Researcher: The target is an archaeal DUF4258 domain-containing protein.

Target sequence: MNKDIQFTKHASNMLKERKLTRKLIIDSIKTPDFREDGDGGIWYAIKKVGPRFLRVVISGKKKPYKVVTIYYDRRLRILNGKKETKK

Starting antibody Fv, each chain numbered sequentially: VH: EVQLLQSGAELVRPGALVKLSCKASGFTRNIKIVHWVKQRPEQGLEWFGWIYFKFGKTIYDPKFQGKASITADTSSNTAYLQLSSLTSEDTAVYYCAGDTKFSNGLNYWGQGTSVTVSS VL: DVLMTQTPLSLPVSLGDQASISCRSSQSVVDEDGDNVLEWYLQKPGQSPKLLIYKASNRASGVPDRFSGSGSGTDFTLKISRVEAEDLGVYYCFQDGKNPDTFGGGTKLEIK

Modelled complex:
Amino acid sequence: MNKDIQFTKHASNMLKERKLTRKLIIDSIKTPDFREDGDGGIWYAIKKVGPRFLRVVISGKKKPYKVVTIYYDRRLRILNGKKETKK
Amino acid sequence: EVQLLQSGAELVRPGALVKLSCKASGFTRNIKIVHWVKQRPEQGLEWFGWIYFKFGKTIYDPKFQGKASITADTSSNTAYLQLSSLTSEDTAVYYCAGDTKFSNGLNYWGQGTSVTVSS
Amino acid sequence: DVLMTQTPLSLPVSLGDQASISCRSSQSVVDEDGDNVLEWYLQKPGQSPKLLIYKASNRASGVPDRFSGSGSGTDFTLKISRVEAEDLGVYYCFQDGKNPDTFGGGTKLEIK
């Protein structure tokens, strides 16, 4: 278990429901295709998975990070074939 | 709290071009997509398109391609709607609306910008 | 294009009545995650639209529990259990599951 990354009960339930592994989420946080900032200490790690974009919602700008929720973001499919190279 | 502040009313002549703005303020980082919506007097809502701020990527209703151009300036948190070749059919209120990454609907709406096209 | 048909066009009510508004889409608005990407908005006179319901049945923050949404696929309903004066205005359904996004034609909720 990577102790730098924690999962809320809701995020753990979403992993089961969407048949996602903790390893995929941890890897997405470590090596995202790109990141986005949110408000209130929230940020996002985005990882392309086939034609879909997995959005990991993270609370905390310092470790340990807390994964709040996880979902595929349908609107990011506009980017298929394109990747943000920074940020 | 997030607010979308739209530019002021426009009174313009047929054939002119107008550029409307929609500036996000407050806790704006959660707004990643801005939609544009038209409402003619005493009529319903018509969706024009949206823009993803970070990448400048747009989706349009095909009926408005050529009429409308949607752009954004991420450094100023401002989206723009440019309308060209204006006619009386373009007399309307134009709304911008913000969408969060959670796909939880259009939570934030600007106050609307009235455009009047008059000869 | 997905055609969104709302009925009725006008719905006169007395305060305290239950109101029911239908929205039917010409195509399924279900996305790849199985979510019905269908929203309900209220526009009061002279105001911008406000989100009431997203994903067919989820109330937006601050929306009273007298509002409920239901339905799936192509057939959706908004219900108001006890209409209050602040509920009067025009209700729109909106789909964001298929390009282009489309609004319904609106339903005016008004006092008899």

All structures and binding effects discussed here are computed, not measured.

What does light-chain Asp33 to Lys do?

Modeller: Asp33, in CDR-L1, only grazes the target's Arg18, Arg52 and Tyr72. The substitution is computed to be strongly unfavorable, and the mutant has no reliable binding arrangement. Lysine probably meets repulsion from the two arginines, since charge acts even without close contact. The starting design remains our template, the best design so far.

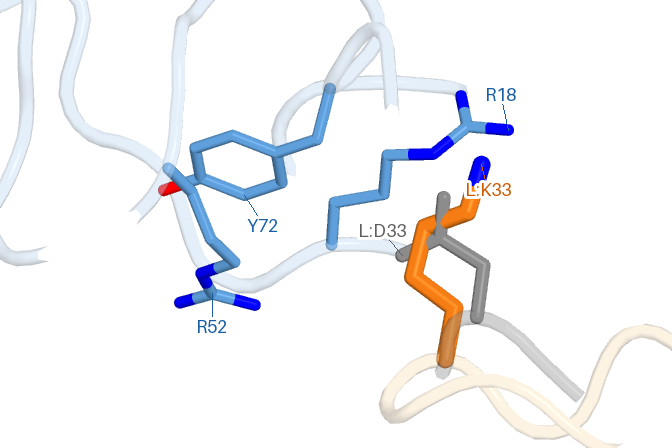
Light-chain Asp33 to Lys near target Arg18, Arg52 and Tyr72, with the old side chain gray, the new one orange and target residues blue. Throughout, dashed lines are the polar contacts of just the one model drawn; the text counts only contacts that most of the models share.

Researcher: And heavy-chain Thr100 to Gln?

Modeller: This CDR-H3 threonine has no lasting contact with the target, and the change is computed to be neutral. Glutamine finds no partner either. Neighboring Lys101 loses contacts with target Tyr44, Arg55 and Tyr71 at no apparent cost. The template stays.

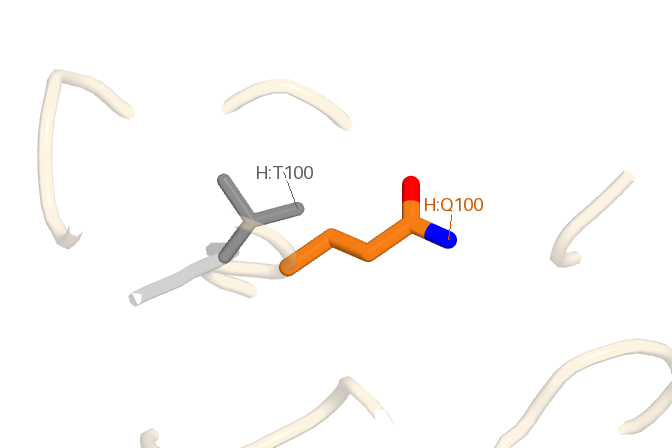
Heavy-chain Thr100 to Gln, with no target residue near enough to draw.

Researcher: What about heavy-chain Phe53 to Arg together with Lys54 to Arg?

Modeller: In CDR-H2, Phe53 makes no steady contact, while Lys54 rests against target Phe34 and Glu36. The pair is computed to be favorable and becomes the template. Arg54 keeps that packing, adding a salt bridge to Glu36 and a hydrogen bond to the backbone of Arg35. Its broad guanidinium group can serve several partners at once, which may explain the gain. Arg53 engages nothing consistently, but neither substitution is tested alone.

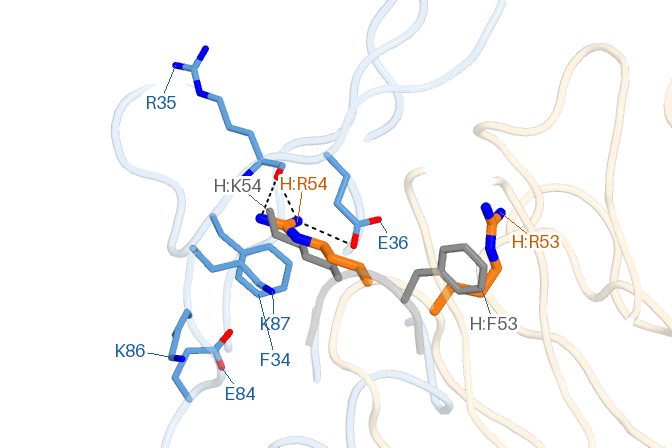
Heavy-chain Phe53 to Arg and Lys54 to Arg, with target residues including Phe34, Arg35 and Glu36.

Researcher: Suppose we combine heavy-chain Asn30 to Thr with Arg54 to Tyr.

Modeller: Asn30, in CDR-H1, hydrogen-bonds to target Tyr44 and, through its backbone, to Asp39. Arg54 has the contacts just described. This mutant is computed to be unfavorable, so we drop it. Thr30 bonds to Asp39 but not Tyr44, and Tyr54 merely leans on Glu36. Either loss of polar contacts could be responsible.

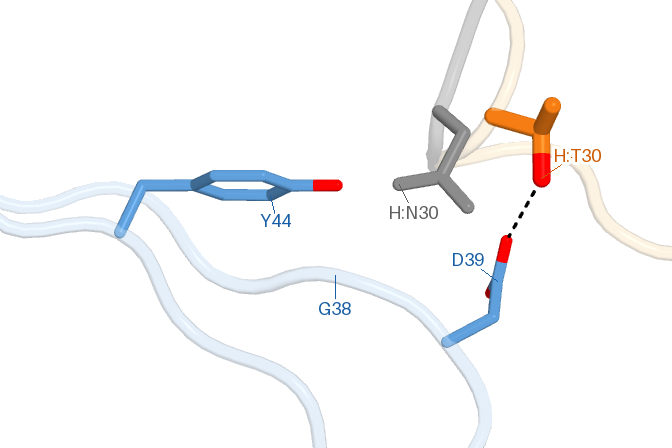
Heavy-chain Asn30 to Thr beside target Gly38, Asp39 and Tyr44.

Researcher: Heavy-chain Ile59 lies against target Ile78. How does Ile59 to Leu fare?

Modeller: It is computed to make little difference, and the template is unchanged. Leucine only brushes Ile78, while heavy-chain Thr28 gains a backbone hydrogen bond to target Asp39. Snug packing at position 59 seems dispensable.

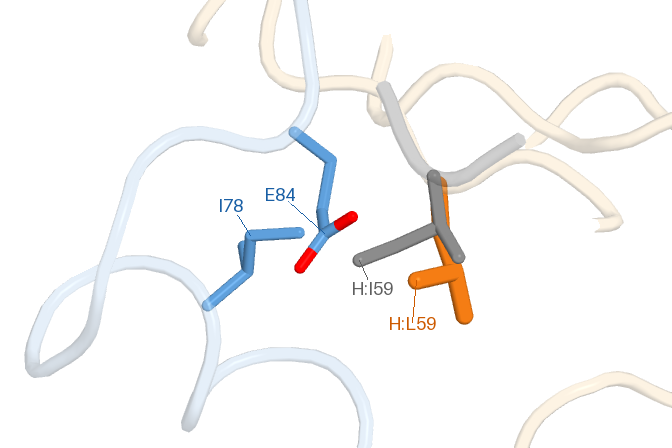
Heavy-chain Ile59 to Leu with target Ile78 and Glu84.

Researcher: What happens with heavy-chain Phe55 to Pro plus light-chain Val37 to Phe?

Modeller: Phe55 packs against target Phe34 and Leu79, and Val37 against Arg74. Together the substitutions are computed to be strongly unfavorable, and neither is kept. Pro55 holds only Leu79, and adjacent Arg54 loses its grip on Arg35 and Glu36. Proline restricts the backbone and may distort CDR-H2. Light-chain Phe37 still touches Arg74, though its bulk could share the blame.

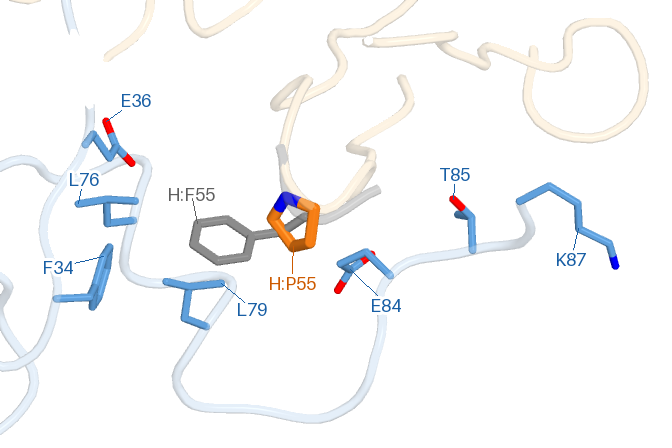
Heavy-chain Phe55 to Pro among target residues including Phe34, Glu36, Leu76 and Leu79.

Researcher: How about heavy-chain Asn30 to Leu with light-chain Asp96 to Trp?

Modeller: Asn30 bonds to target Asp39 and Tyr44. Asp96, in CDR-L3, forms salt bridges with Arg74 and Arg75, plus a backbone hydrogen bond to Arg74. The combination is computed to be unfavorable and is set aside. Leu30 just packs on Asp39. Trp96 keeps the backbone bond and lies against Arg75, but both salt bridges vanish. Hydrophobic packing probably repays too little of the lost polar bonding at one or both sites.

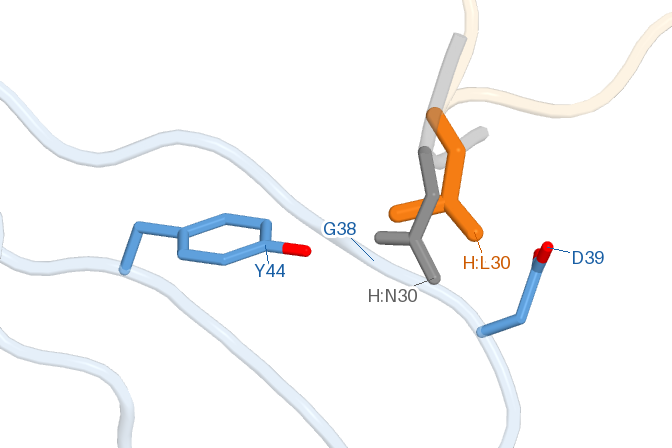
Heavy-chain Asn30 to Leu near target Gly38, Asp39 and Tyr44.

Researcher: And heavy-chain Arg29 to Ser alongside Phe102 to Tyr?

Modeller: Arg29 runs along target Asp37, Gly38 and Asp39, and Phe102 sits against Val57 and Thr69. This pairing is computed to be unfavorable, leaving the template in place. Ser29 keeps a backbone bond to Asp39 but packs only on Gly38, and Tyr102 contacts Tyr71 instead of its former partners. The cost may come from removing a positive charge beside two aspartates, from adding a hydroxyl near nonpolar Val57, or both.

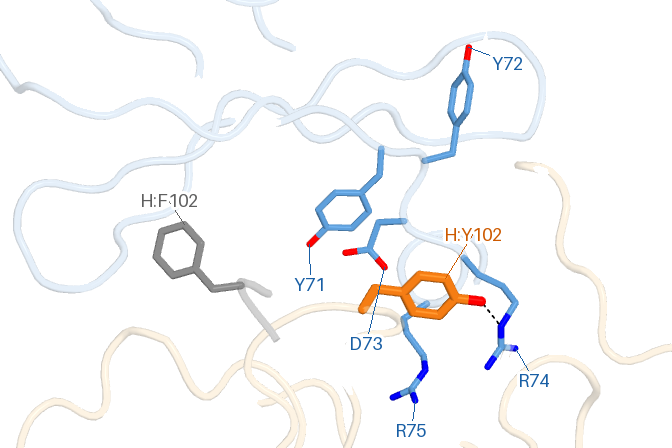
Heavy-chain Phe102 to Tyr, with the old binder overlaid on the new pose and target Tyr71 through Arg75 drawn.

Researcher: Heavy-chain Asp99, in CDR-H3, packs against target Arg75 and forms a salt bridge with it. What does Asp99 to Glu give?

Modeller: A mutant that is computed to be favorable, and our new template. The salt bridge persists, perhaps with better geometry from the extra methylene. CDR-H1 also rearranges: Phe27, Thr28 and Arg29 gain contacts with target residues 38 to 40, while Asn30 and Lys32 lose some of theirs. The benefit may therefore not be purely local.

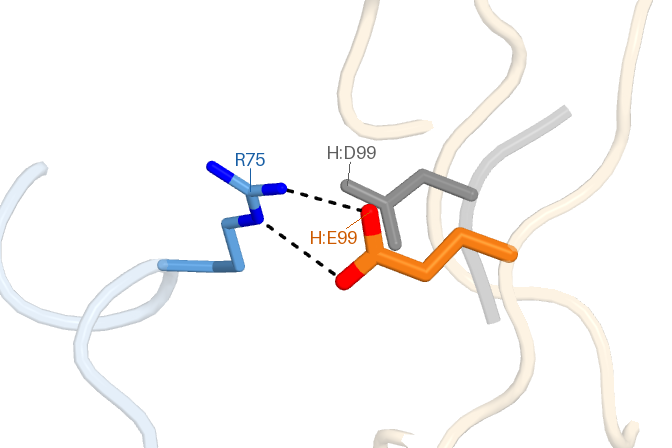
Heavy-chain Asp99 to Glu beside target Arg75.

Researcher: What about heavy-chain Arg54 to Asp?

Modeller: Arg54 engages target Phe34, Arg35 and Glu36. Reversing its charge is computed to be unfavorable, so arginine stays. Aspartate loses those contacts and puts a negative charge near Glu36. This single substitution supports the idea that the site prefers a long, positive side chain.

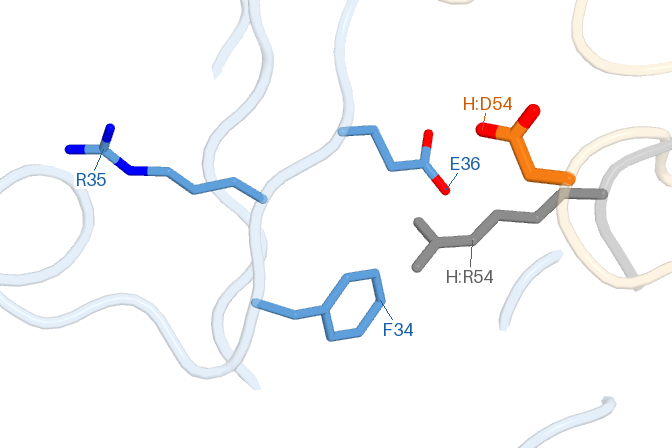
Heavy-chain Arg54 to Asp with target Phe34, Arg35 and Glu36.

Researcher: Heavy-chain Phe27 touches target Asp39 and Gly40. What is the effect of Phe27 to Glu?

Modeller: It is computed to be roughly neutral and is not adopted. Glutamate still rests on Asp39, while heavy-chain Arg29 loses bonds to Gly38 and Asp39. The aromatic ring seems unnecessary, though the contacts don't explain why those losses cost so little.

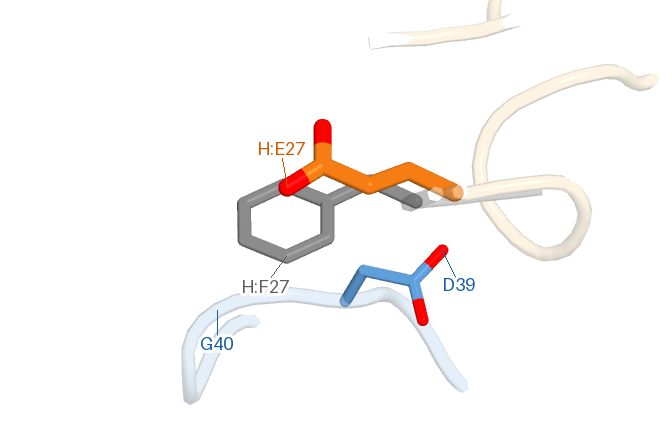
Heavy-chain Phe27 to Glu near target Asp39 and Gly40.

Researcher: And light-chain Val37 to Leu?

Modeller: Valine packs against target Arg74. Leucine is computed to be favorable here, and this mutant takes over as the template. Leu37 touches the same arginine, but its CDR-L1 neighbors shift: Glu32 gains a salt bridge to target Arg52, Asp33 meets Arg18, and Asp31 gives up its bridge to Arg74. The longer side chain may seat this acidic loop better against the basic surface.

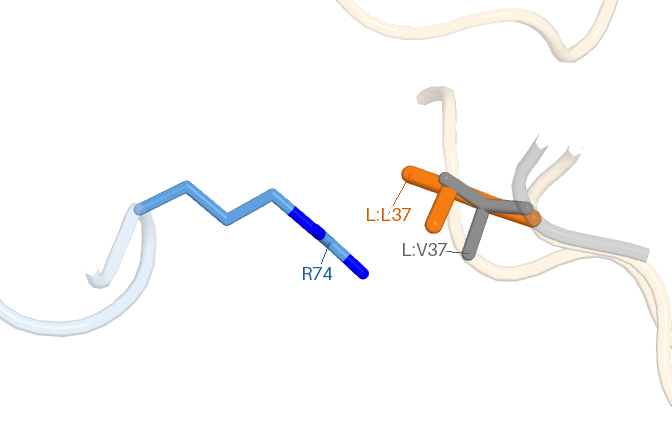
Light-chain Val37 to Leu beside target Arg74.

Researcher: What of heavy-chain Phe55 to Ser with Lys101 to Arg?

Modeller: Phe55 now covers target Phe34, Leu76 and Leu79. Lys101 packs on Glu36, Tyr44 and Arg55, with a salt bridge to Glu36 and hydrogen bonds to Asp37 and Tyr71. The double substitution is computed to be unfavorable, and the template stands. Ser55 makes no steady contact with the hydrophobic patch. Arg101 keeps the salt bridge but loses the Asp37 bond, and its charge lies close to Arg55. Both changes could plausibly hurt.

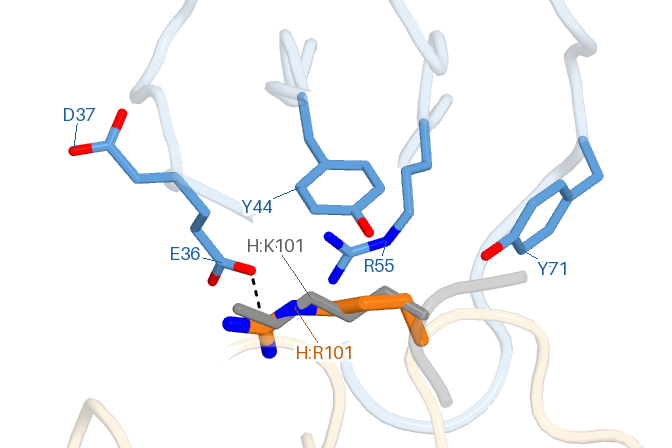
Heavy-chain Lys101 to Arg among target Glu36, Asp37, Tyr44, Arg55 and Tyr71.

Researcher: How does light-chain Leu37 to Asn compare?

Modeller: Leu37 lies against target Arg74, and replacing it is computed to be about neutral, so we keep leucine. Asparagine hydrogen-bonds to Arg74 and light-chain Asp31 regains its salt bridge there, while the Glu32 bridge to Arg52 and the Asp33 contact with Arg18 disappear. These exchanges may cancel. Asparagine resembles leucine in shape, which may matter more here than hydrophobicity.

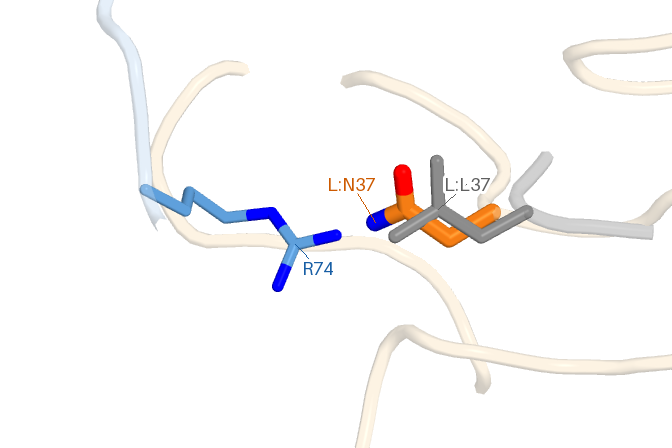
Light-chain Leu37 to Asn next to target Arg74.

Researcher: And heavy-chain Phe27 to Leu with light-chain Leu37 to Ile?

Modeller: Phe27 contacts target Asp39, and Leu37 contacts Arg74. This mutant is computed to be unfavorable and is discarded. Both new residues keep the same partners, so the contacts offer no explanation. Isoleucine branches next to the backbone as valine does, which might suit position 37 poorly, but Leu27 could also contribute.

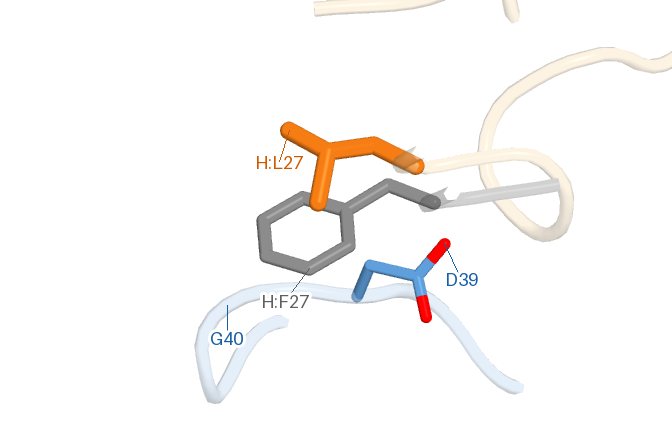
Heavy-chain Phe27 to Leu near target Asp39 and Gly40.

Researcher: Which design is best overall?

Modeller: The one carrying heavy-chain Phe53 to Arg, Lys54 to Arg and Asp99 to Glu, with light-chain Val37 to Leu. Its predicted interface is confident, and it is computed to be far more favorable than the start.

Final sequence: VH: EVQLLQSGAELVRPGALVKLSCKASGFTRNIKIVHWVKQRPEQGLEWFGWIYRRFGKTIYDPKFQGKASITADTSSNTAYLQLSSLTSEDTAVYYCAGETKFSNGLNYWGQGTSVTVSS VL: DVLMTQTPLSLPVSLGDQASISCRSSQSVVDEDGDNLLEWYLQKPGQSPKLLIYKASNRASGVPDRFSGSGSGTDFTLKISRVEAEDLGVYYCFQDGKNPDTFGGGTKLEIK

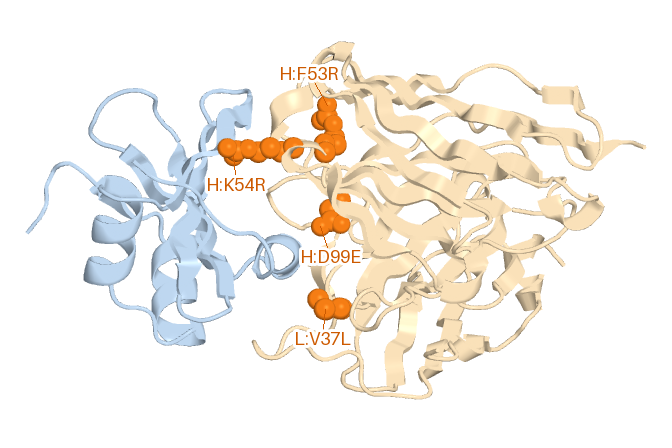
The final complex, with the target pale blue, the binder pale orange and side chains that differ from the start as orange spheres.

Researcher: So what does this target want from a binder?

Modeller: The predictions favor matching its charged patches. Its arginines 18, 52, 74, 75 and 77 are met by acids: heavy-chain Glu99 and light-chain Glu32, Asp33, Asp35 and Asp96. Its acidic stretch from Glu36 to Asp39 is met by heavy-chain Arg54, Lys101 and Arg29, with Asn30 supplying hydrogen bonds.

The modelled interface also uses heavy-chain aromatics: Trp50, Tyr52 and Phe55 cover the patch formed by target Phe34, Leu76, Ile78 and Leu79, and Phe102 meets Val57. Light-chain position 37 does best with leucine or asparagine against Arg74. Heavy-chain positions 27, 59 and 100 each tolerate the single substitution tested there.

The clearest things to avoid are charge reversals at light-chain 33 and heavy-chain 54. The predictions also argue against replacing heavy-chain Phe55 or Asn30, or light-chain Asp96, though that evidence comes only from paired substitutions.